A phenylalanine on a beta strand, followed in the chain by a lysine and a run of acidic residues, is the landmark of this site: a greasy ring with charged neighbours. It belongs to the target, a restriction endonuclease type IV Mrr domain-containing protein from environmental samples, and the sequence may be just one domain of that protein.

The target sequence is: MKNNELGDWGEKQTHRVLKKNGFDAYRSPGSRGPADIPAFKDEDKKWMVQVKARNNDDGILLNRNEIIKLVNHASKYGCTAVVAKLLPHTEQILNDRSNQRDPNDSGRIINNLGNYIGDDVGNGFLLTFYDIENNQRLEP

The starting design, a helical minibinder of 75 residues, is: MSLEEAFEEVLEEFRRELRRRRRAGRAPDEDLERATRRKIERIYFKQAKGDEEKLEEGLPLAERFLAEVERERRQ

Predicted starting complex, target first:
């Protein structure tokens, strides 16, 4: 997928997955802030999501300034600063035989302990969510 | 309906239920406060629909109503 198409597609997939999981989520088409998708589910899942999608390499996706801006913005509204990563890792993840598709939702990938890894969003892309402040994987 | 009017409706619903529980001699109303807070937050985020300017404009109003809910529960 071309780089200029990937960002928009990635936001659409992230938005879809958030809504599937019960979030009230809105893409910010005229966003003036650092969040691409404000998303609210409950007291513990109030997320300001920034979407980062890349065709290859999972190197540094946000620089220090971007992290600070997202964190400060999320804090202002009592939300968690979240990065949604879309990387072409679905095949790689499923090649690990300890990982499998969730039998109740084949888009979800889980490990051998039943723990959430990410969502297969198509085109070989795996979607994962991270609390950027605590560097911790989140389940939507 | 304006954002303020929507919040006023939620607050009045909270007041009715708070009075009803107190007449019944019920324990502290933290669950009612929590549910009311969720309604206010949901209205606030939904009205903004991802628009940063609307989030910023509505924040002081949302904070005011959340503070009032807490204050009245503690009375």
């Amino acid at each position: 997928m071309k780089n200029n198409e990937l960002g928009d597609w990635g936001e659409k997939q992230t938005h879809r997955v958030l809504k599937k999981n019960g979030f009230d989520a809105y893409r910010s088409p005229g966003s003036r802030g650092p969040a691409d998708i404000p998303a609210f589910k409950d007291e513990d899942k109030k997320w300001m999501v920034q979407v980062k999608a890349r065709n290859n390499d999972d190197g540094i996706l946000l620089n220090r300034n971007e992290i600070i801006k997202l964190v400060n913005h999320a804090s202002k509204y009592g939300c968690t600063a979240v990065v949604a990563k879309l990387l072409p890792h679905t095949e790689q993840i499923l090649n690990d035989r300890s990982n499998q598709r969730d039998p109740n939702d084949s888009g979800r990938i889980i490990n051998n302990l039943g723990n959430y890894i990410g969502d297969d969003v198509g085109n070989g892309f795996l979607l994962t969510f991270y609390d950027i402040e605590n560097n911790q994987r989140l389940e939507p | 309906m304006s954002l303020e009017e929507a919040f006023e409706e939620v607050l009045e619903e909270f007041r009715r239920e708070l009075r009803r529980r107190r007449r019944a001699g019920r324990a502290p109303d933290e669950d009612l406060e929590r549910a009311t807070r969720r309604k206010i937050e949901r209205i606030y985020f939904k009205q903004a629909k991802g628009d940063e300017e609307k989030l910023e404009e509505g924040l002081p109003l949302a904070e005011r109503f959340l503070a009032e809910v807490e204050r009245e529960r503690r009375q």

All structures and outcomes here are computed, so statements about binding are predictions and not measurements. Every swap is made in the binder, and each variant is compared with the best design so far. That is initially the starting design, which the model cannot place on the target with confidence.

The first variant, R34A/E52Q/L59E, changes Arg34 in the binder's second helix and Glu52 and Leu59 in its third, none of which has a known partner. The modelled interface deteriorates. The binder still has no reliable position, so contacts cannot explain the result, and the starting design stays.

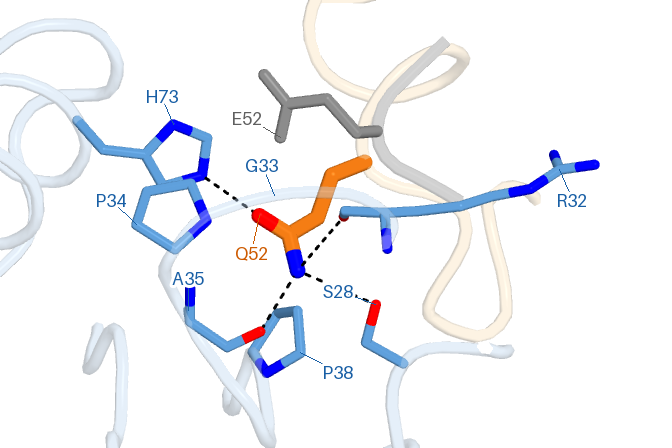
E52Q near the target's Ser28, Arg32, Pro38 and His73, with the old side chain gray, the new one orange and target residues blue. Here and below, any dashes link polar atoms that lie close in one sampled model; the text counts only contacts that most of the models share.

R38F replaces another arginine of the second helix, likewise without a defined contact. This brings a predicted gain, and the swap is kept. The binder now settles onto the target, with Phe38 lying against the target's Phe40, Asp42 and Glu43. A rigid ring probably covers the target's phenylalanine better than a flexible, charged chain can.

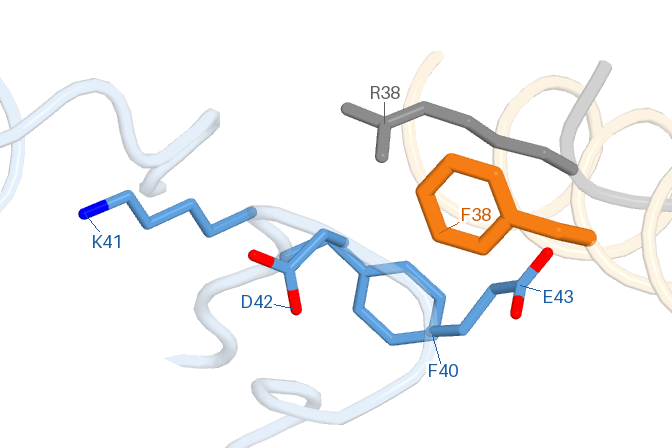
R38F with the target's Phe40, Lys41, Asp42 and Glu43.

Two turns along the helix, the binder's Lys46 rests against the target's Asp24. With K46R the modelled interface improves, and the swap is carried forward. Arg46 keeps the contact and adds a salt bridge to that aspartate, plausibly because its longer reach and flat guanidinium group suit a carboxylate.

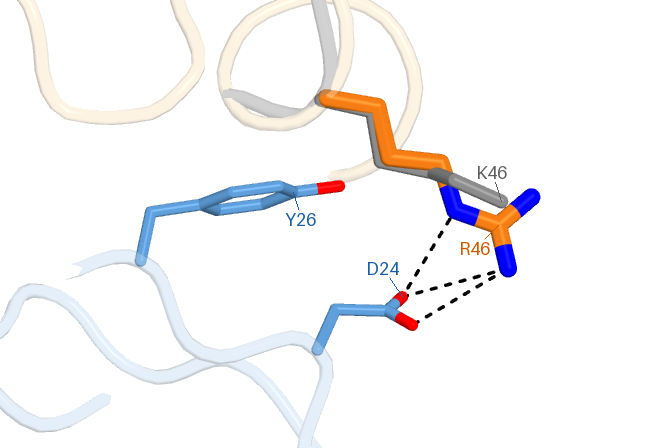
K46R with the target's Asp24 and Tyr26.

R34E/L55M alters the binder's Arg34, now salt-bridged to the target's Glu43, and its Leu55, which leans on the target's Tyr77 from the third helix. The predicted loss is large, and the binder no longer has a dependable placement. Glu34 would face a like charge, and methionine might fit the tyrosine less snugly, but the two effects cannot be separated.

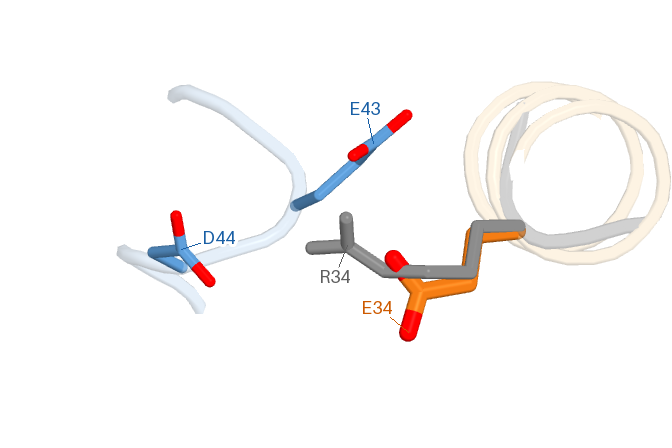
R34E, laid onto the earlier design's pose, with the target's Glu43 and Asp44.

R34H/R46D/G50T changes the binder arginines paired with the target's Glu43 and Asp24, along with Gly50, a loop residue whose backbone hydrogen-bonds to the target's Ser28. The modelled interface deteriorates sharply, and the binding arrangement becomes uncertain. Both salt bridges are probably forfeited, and Asp46 would repel the target's Asp24, though any of the swaps could contribute.

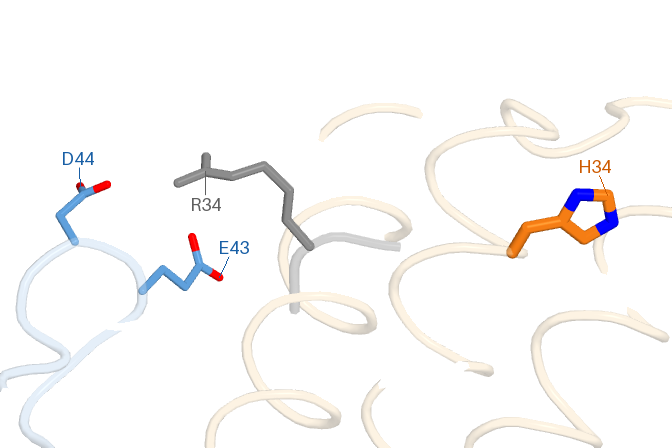
R34H, laid onto the earlier design's pose, with the target's Glu43 and Asp44.

In G50K/D51V/L55W the same glycine changes together with Asp51, which grazes the target's Pro29, and Leu55, the neighbour of the target's Tyr77. A large predicted loss follows, with no trustworthy docking. Tryptophan may be too bulky, or the binder's loop may not tolerate its new side chains.

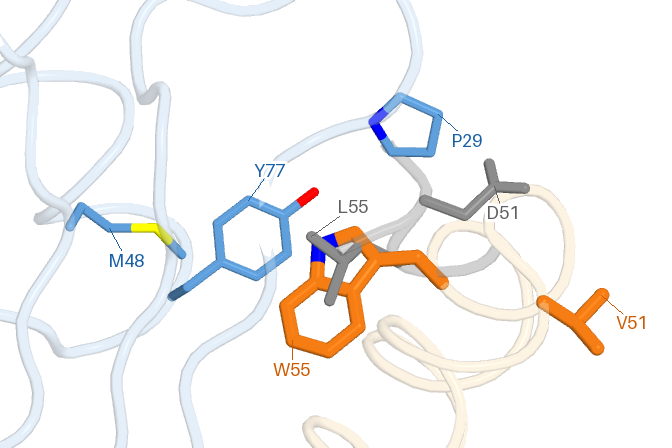
L55W and D51V, laid onto the earlier design's pose, with the target's Pro29, Met48 and Tyr77.

Lys49, in the same binder loop, lies along the target's Tyr26. K49M, which keeps a long chain but removes its charge, makes the modelled interface much worse, and the model can no longer seat the binder. Nonpolar contact alone seems insufficient here. The lysine's amine may matter, since a cation can interact favourably with an aromatic ring.

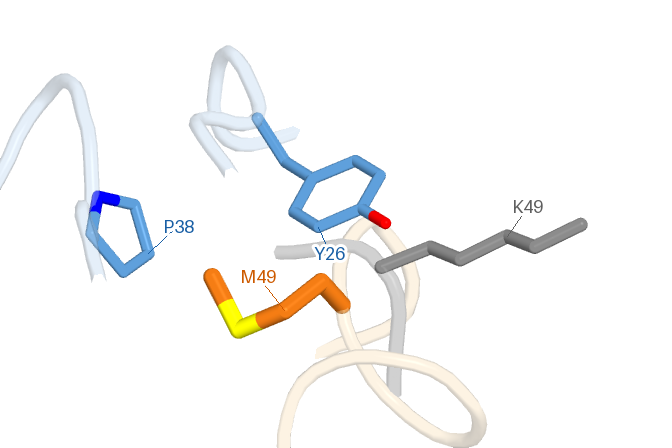
K49M, laid onto the earlier design's pose, with the target's Tyr26 and Pro38.

E41P acts on the binder's second helix, where Glu41 forms a salt bridge with the target's Lys46. The result is a predicted loss, and the binder's position is again unresolved. Proline cannot pair with lysine, and with no backbone NH it probably disturbs the helix as well.

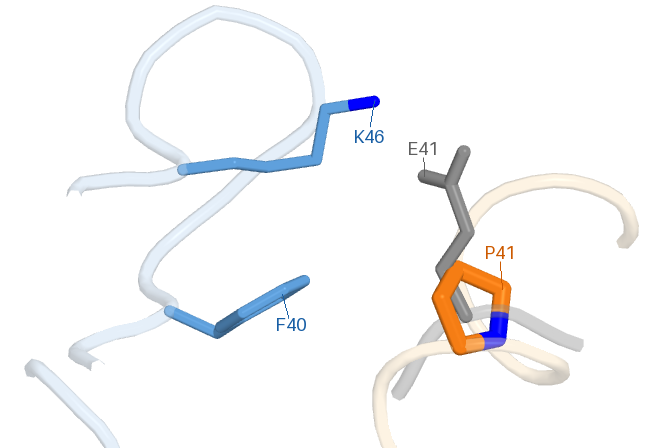
E41P with the target's Phe40 and Lys46.

G50Q changes only the loop glycine whose backbone bonds to the target's Ser28. The modelled interface deteriorates severely, leaving no convincing complex. Threonine and lysine appeared here in company with other swaps, but glutamine shows that this position alone can account for such a loss. The loop probably needs a backbone shape, or a close approach, that glycine allows most easily.

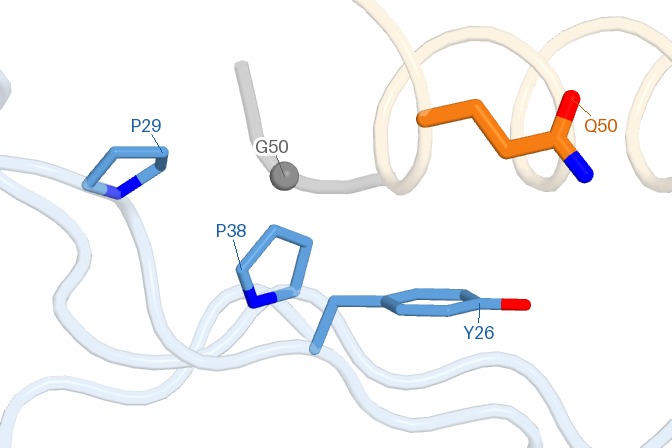
G50Q, laid onto the earlier design's pose, with the target's Tyr26, Pro29 and Pro38.

F45L/E63R combines a swap at the binder's Phe45, set against the target's Pro38 and Phe40 from the second helix, with one at Glu63, which has no lasting partner from the third. The modelled interface improves, and both are adopted. Leu45 retains the old contacts and also meets the target's Asp24 and Tyr26, while Arg63 hydrogen-bonds to the backbone of the target's Lys76. Meanwhile the binder's Arg34 loses its salt bridge to the target's Glu43, and its Glu56 loses a hydrogen bond to the target's Tyr77. Leucine may nestle better and arginine may secure the third helix, but neither is tested alone.

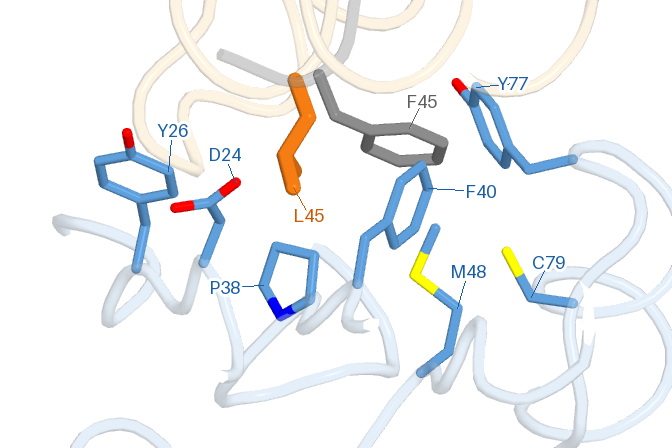
F45L with the target's Asp24, Tyr26, Pro38, Phe40, Met48 and Tyr77.

K49R returns to the binder lysine beside the target's Tyr26, this time preserving the charge. It gives a predicted loss. Arg49 still touches the tyrosine, so the contacts offer no clear reason. Taken with the methionine result, this suggests that lysine's shape matters as well as its charge.

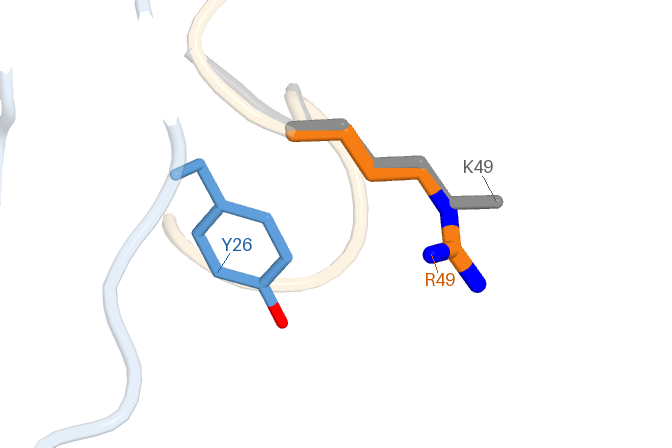
K49R with the target's Tyr26.

Phe7, in the binder's first helix, makes no sustained contact with the target. With F7L, the modelled interface deteriorates. Leu7 is no more involved, yet the binder's Leu45 leaves the target's Asp24 and its Arg34 regains the bridge to the target's Glu43. A smaller side chain may shift the binder's own helices, an effect that would reach the interface indirectly.

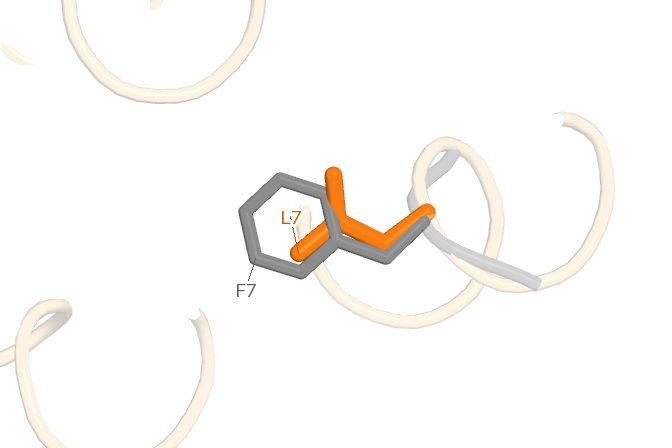
F7L, with no target residue close enough to be drawn.

By now the binder's Phe38 spans the target's Phe40, Lys41, Asp42, Glu43 and Lys46. F38E produces a large predicted loss, and the model cannot settle on a complex. Glutamate takes away the ring and brings negative charge to an acidic loop, both likely to be costly.

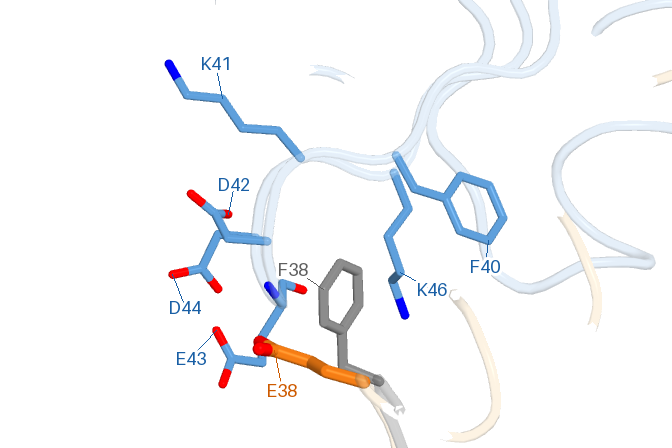
F38E, laid onto the earlier design's pose, with the target's Phe40 through Asp44 and Lys46.

R42K shortens a second-helix residue that only brushes the target's Asp24 and Phe40. The modelled interface gets far worse. Yet Lys42 sits against that aspartate and forms a salt bridge with it, so the contacts do not explain the loss. A new salt bridge is no guarantee of a better design.

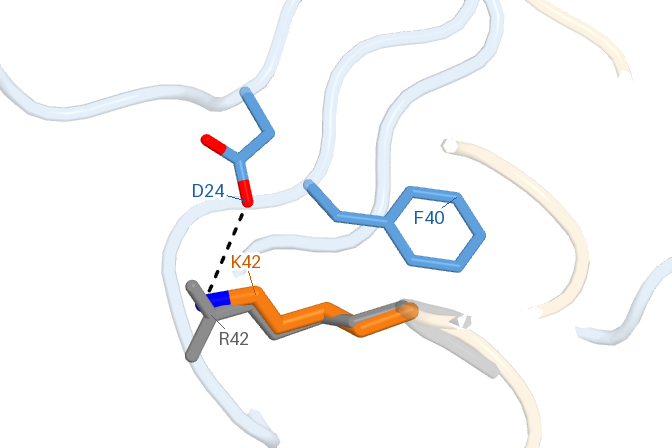
R42K with the target's Asp24 and Phe40.

Glu53, early in the binder's third helix, is salt-bridged to the target's Arg32. E53D leaves the modelled interface essentially unchanged and is not carried forward. The shorter Asp53 hardly reaches the arginine, which suggests that this bridge contributes little.

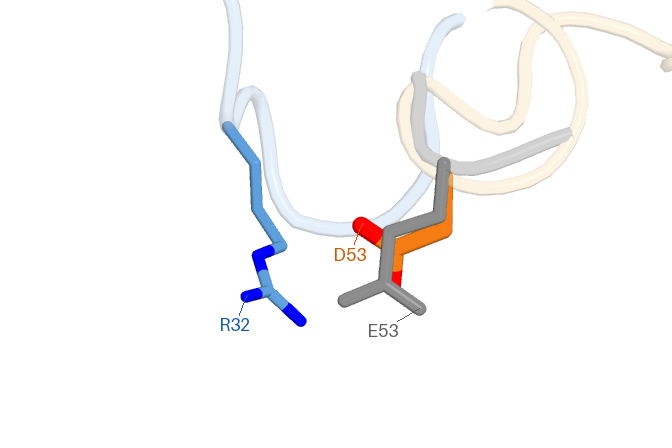
E53D with the target's Arg32.

Farther along that helix, L66M replaces a leucine with no regular target partner. There is a predicted gain, and the swap is retained. Met66 has no such partner either, so any benefit is presumably indirect, perhaps through packing within the binder.

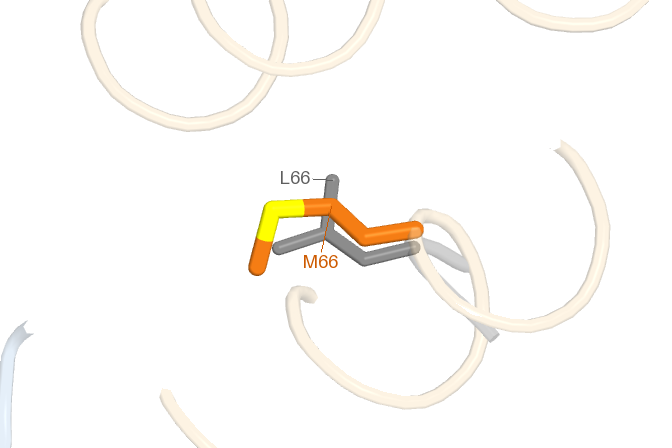
L66M, with no target residue close enough to be drawn.

D29V/A35R/Y44N falls entirely in the binder's second helix, where Asp29 has no steady partner, Ala35 skims the target's Glu43, and Tyr44 rests on the target's Tyr77. The modelled interface improves, making this the best design so far. Val29 stays out of contact, Arg35 touches the glutamate only lightly, and Asn44 gives up the tyrosine contact. Added positive charge may suit the target's acidic loop, but the contacts do not account for the gain, and no single swap can be credited.

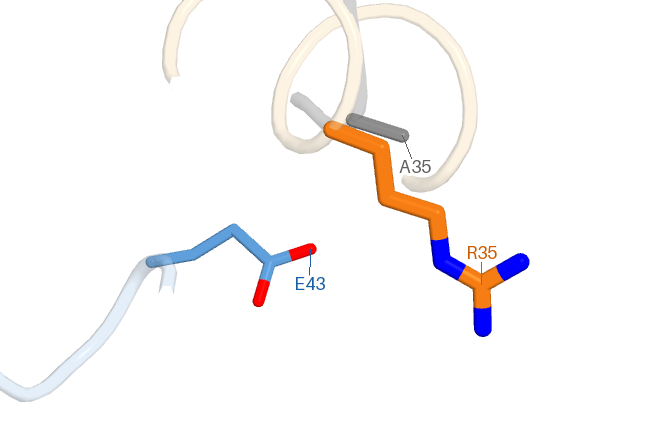
A35R with the target's Glu43.

E12A removes a charge from the binder's first helix, at a position with no persistent target contact. The prediction holds level, and Glu12 stays. Ala12 does not engage the target either, as fits a position outside the interface.

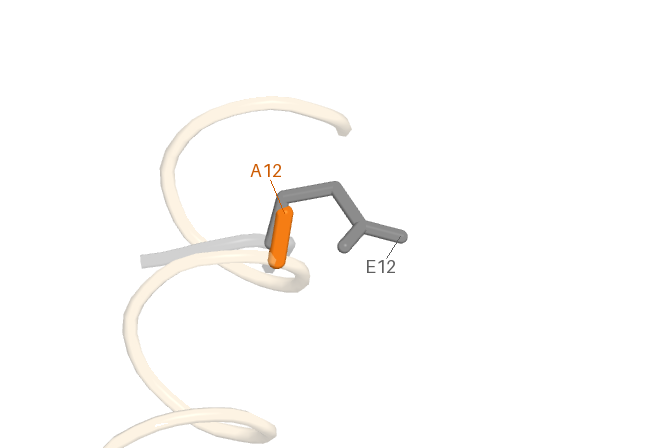
E12A, with no target residue close enough to be drawn.

F38I/L45F/L59I reshapes three hydrophobic binder residues: Phe38 on the target's Phe40 and the stretch after it, Leu45 among the target's Asp24, Tyr26, Pro38 and Phe40, and Leu59 on the target's Lys76 and Tyr77. The predicted loss is large. Ile38 reaches only the target's Phe40 and Glu43, Phe45 trades Asp24 for Ala39, and Ile59 lets go of Lys76. The binder's Arg34 and Arg42 gain contacts around the target's Phe40 and Glu43, but its Arg46 leaves the target's Tyr26, and its Glu56 and Arg63 lose their backbone hydrogen bonds to the target's Tyr77 and Lys76. The binder appears to shift, suggesting that shape matters beyond hydrophobicity, although the blame cannot be divided.

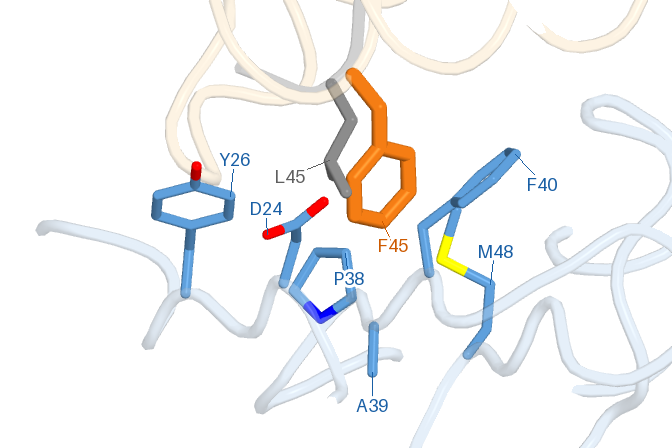
L45F with the target's Asp24, Tyr26, Pro38, Ala39, Phe40 and Met48.

The best design overall carries D29V/A35R/R38F/Y44N/F45L/K46R/E63R/L66M. Its modelled interface is far better than that of the start and is predicted with confidence.

Its sequence is: MSLEEAFEEVLEEFRRELRRRRRAGRAPVEDLERRTRFKIERINLRQAKGDEEKLEEGLPLARRFMAEVERERRQ

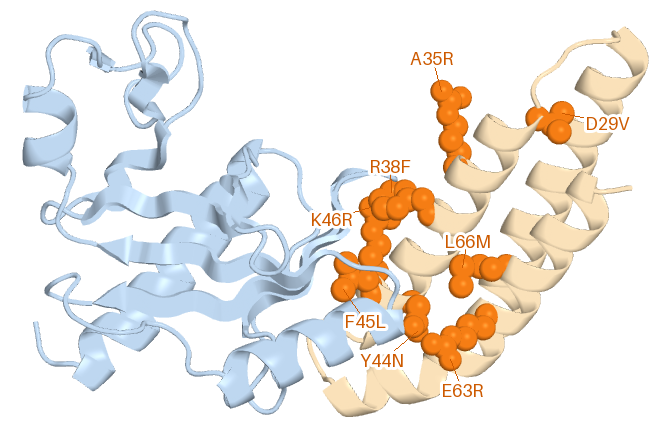
The whole final complex, with the target pale blue, the binder pale orange and side chains that differ from the start as orange spheres.

For this target, the predictions favor a hydrophobic centre edged with matched charges. The binder's second helix covers the target's Phe40 with an aromatic ring at position 38 and with Leu45, which also reaches the target's Tyr26 and Pro38. Around them, the binder's Glu41 pairs with the target's Lys46, and arginine is preferred to lysine at binder positions 42 and 46, beside the target's Asp24. The binder's loop does best with Lys49 against the target's Tyr26 and glycine at position 50.

The third helix holds the target's helical patch. The binder's Leu55 and Leu59 lie on the target's Tyr77, its Glu52 hydrogen-bonds to the target's His73, and its Glu56 and Arg63 engage the target's Lys76. The evidence for these side chains is less direct, because none is varied alone.

The predictions argue against acidic side chains facing the target's Asp24 or its loop around Glu43, proline within the second helix, and replacing the loop glycine. They also discourage treating conservative swaps as harmless, even at a residue such as the binder's Phe7 that has no steady contact with the target.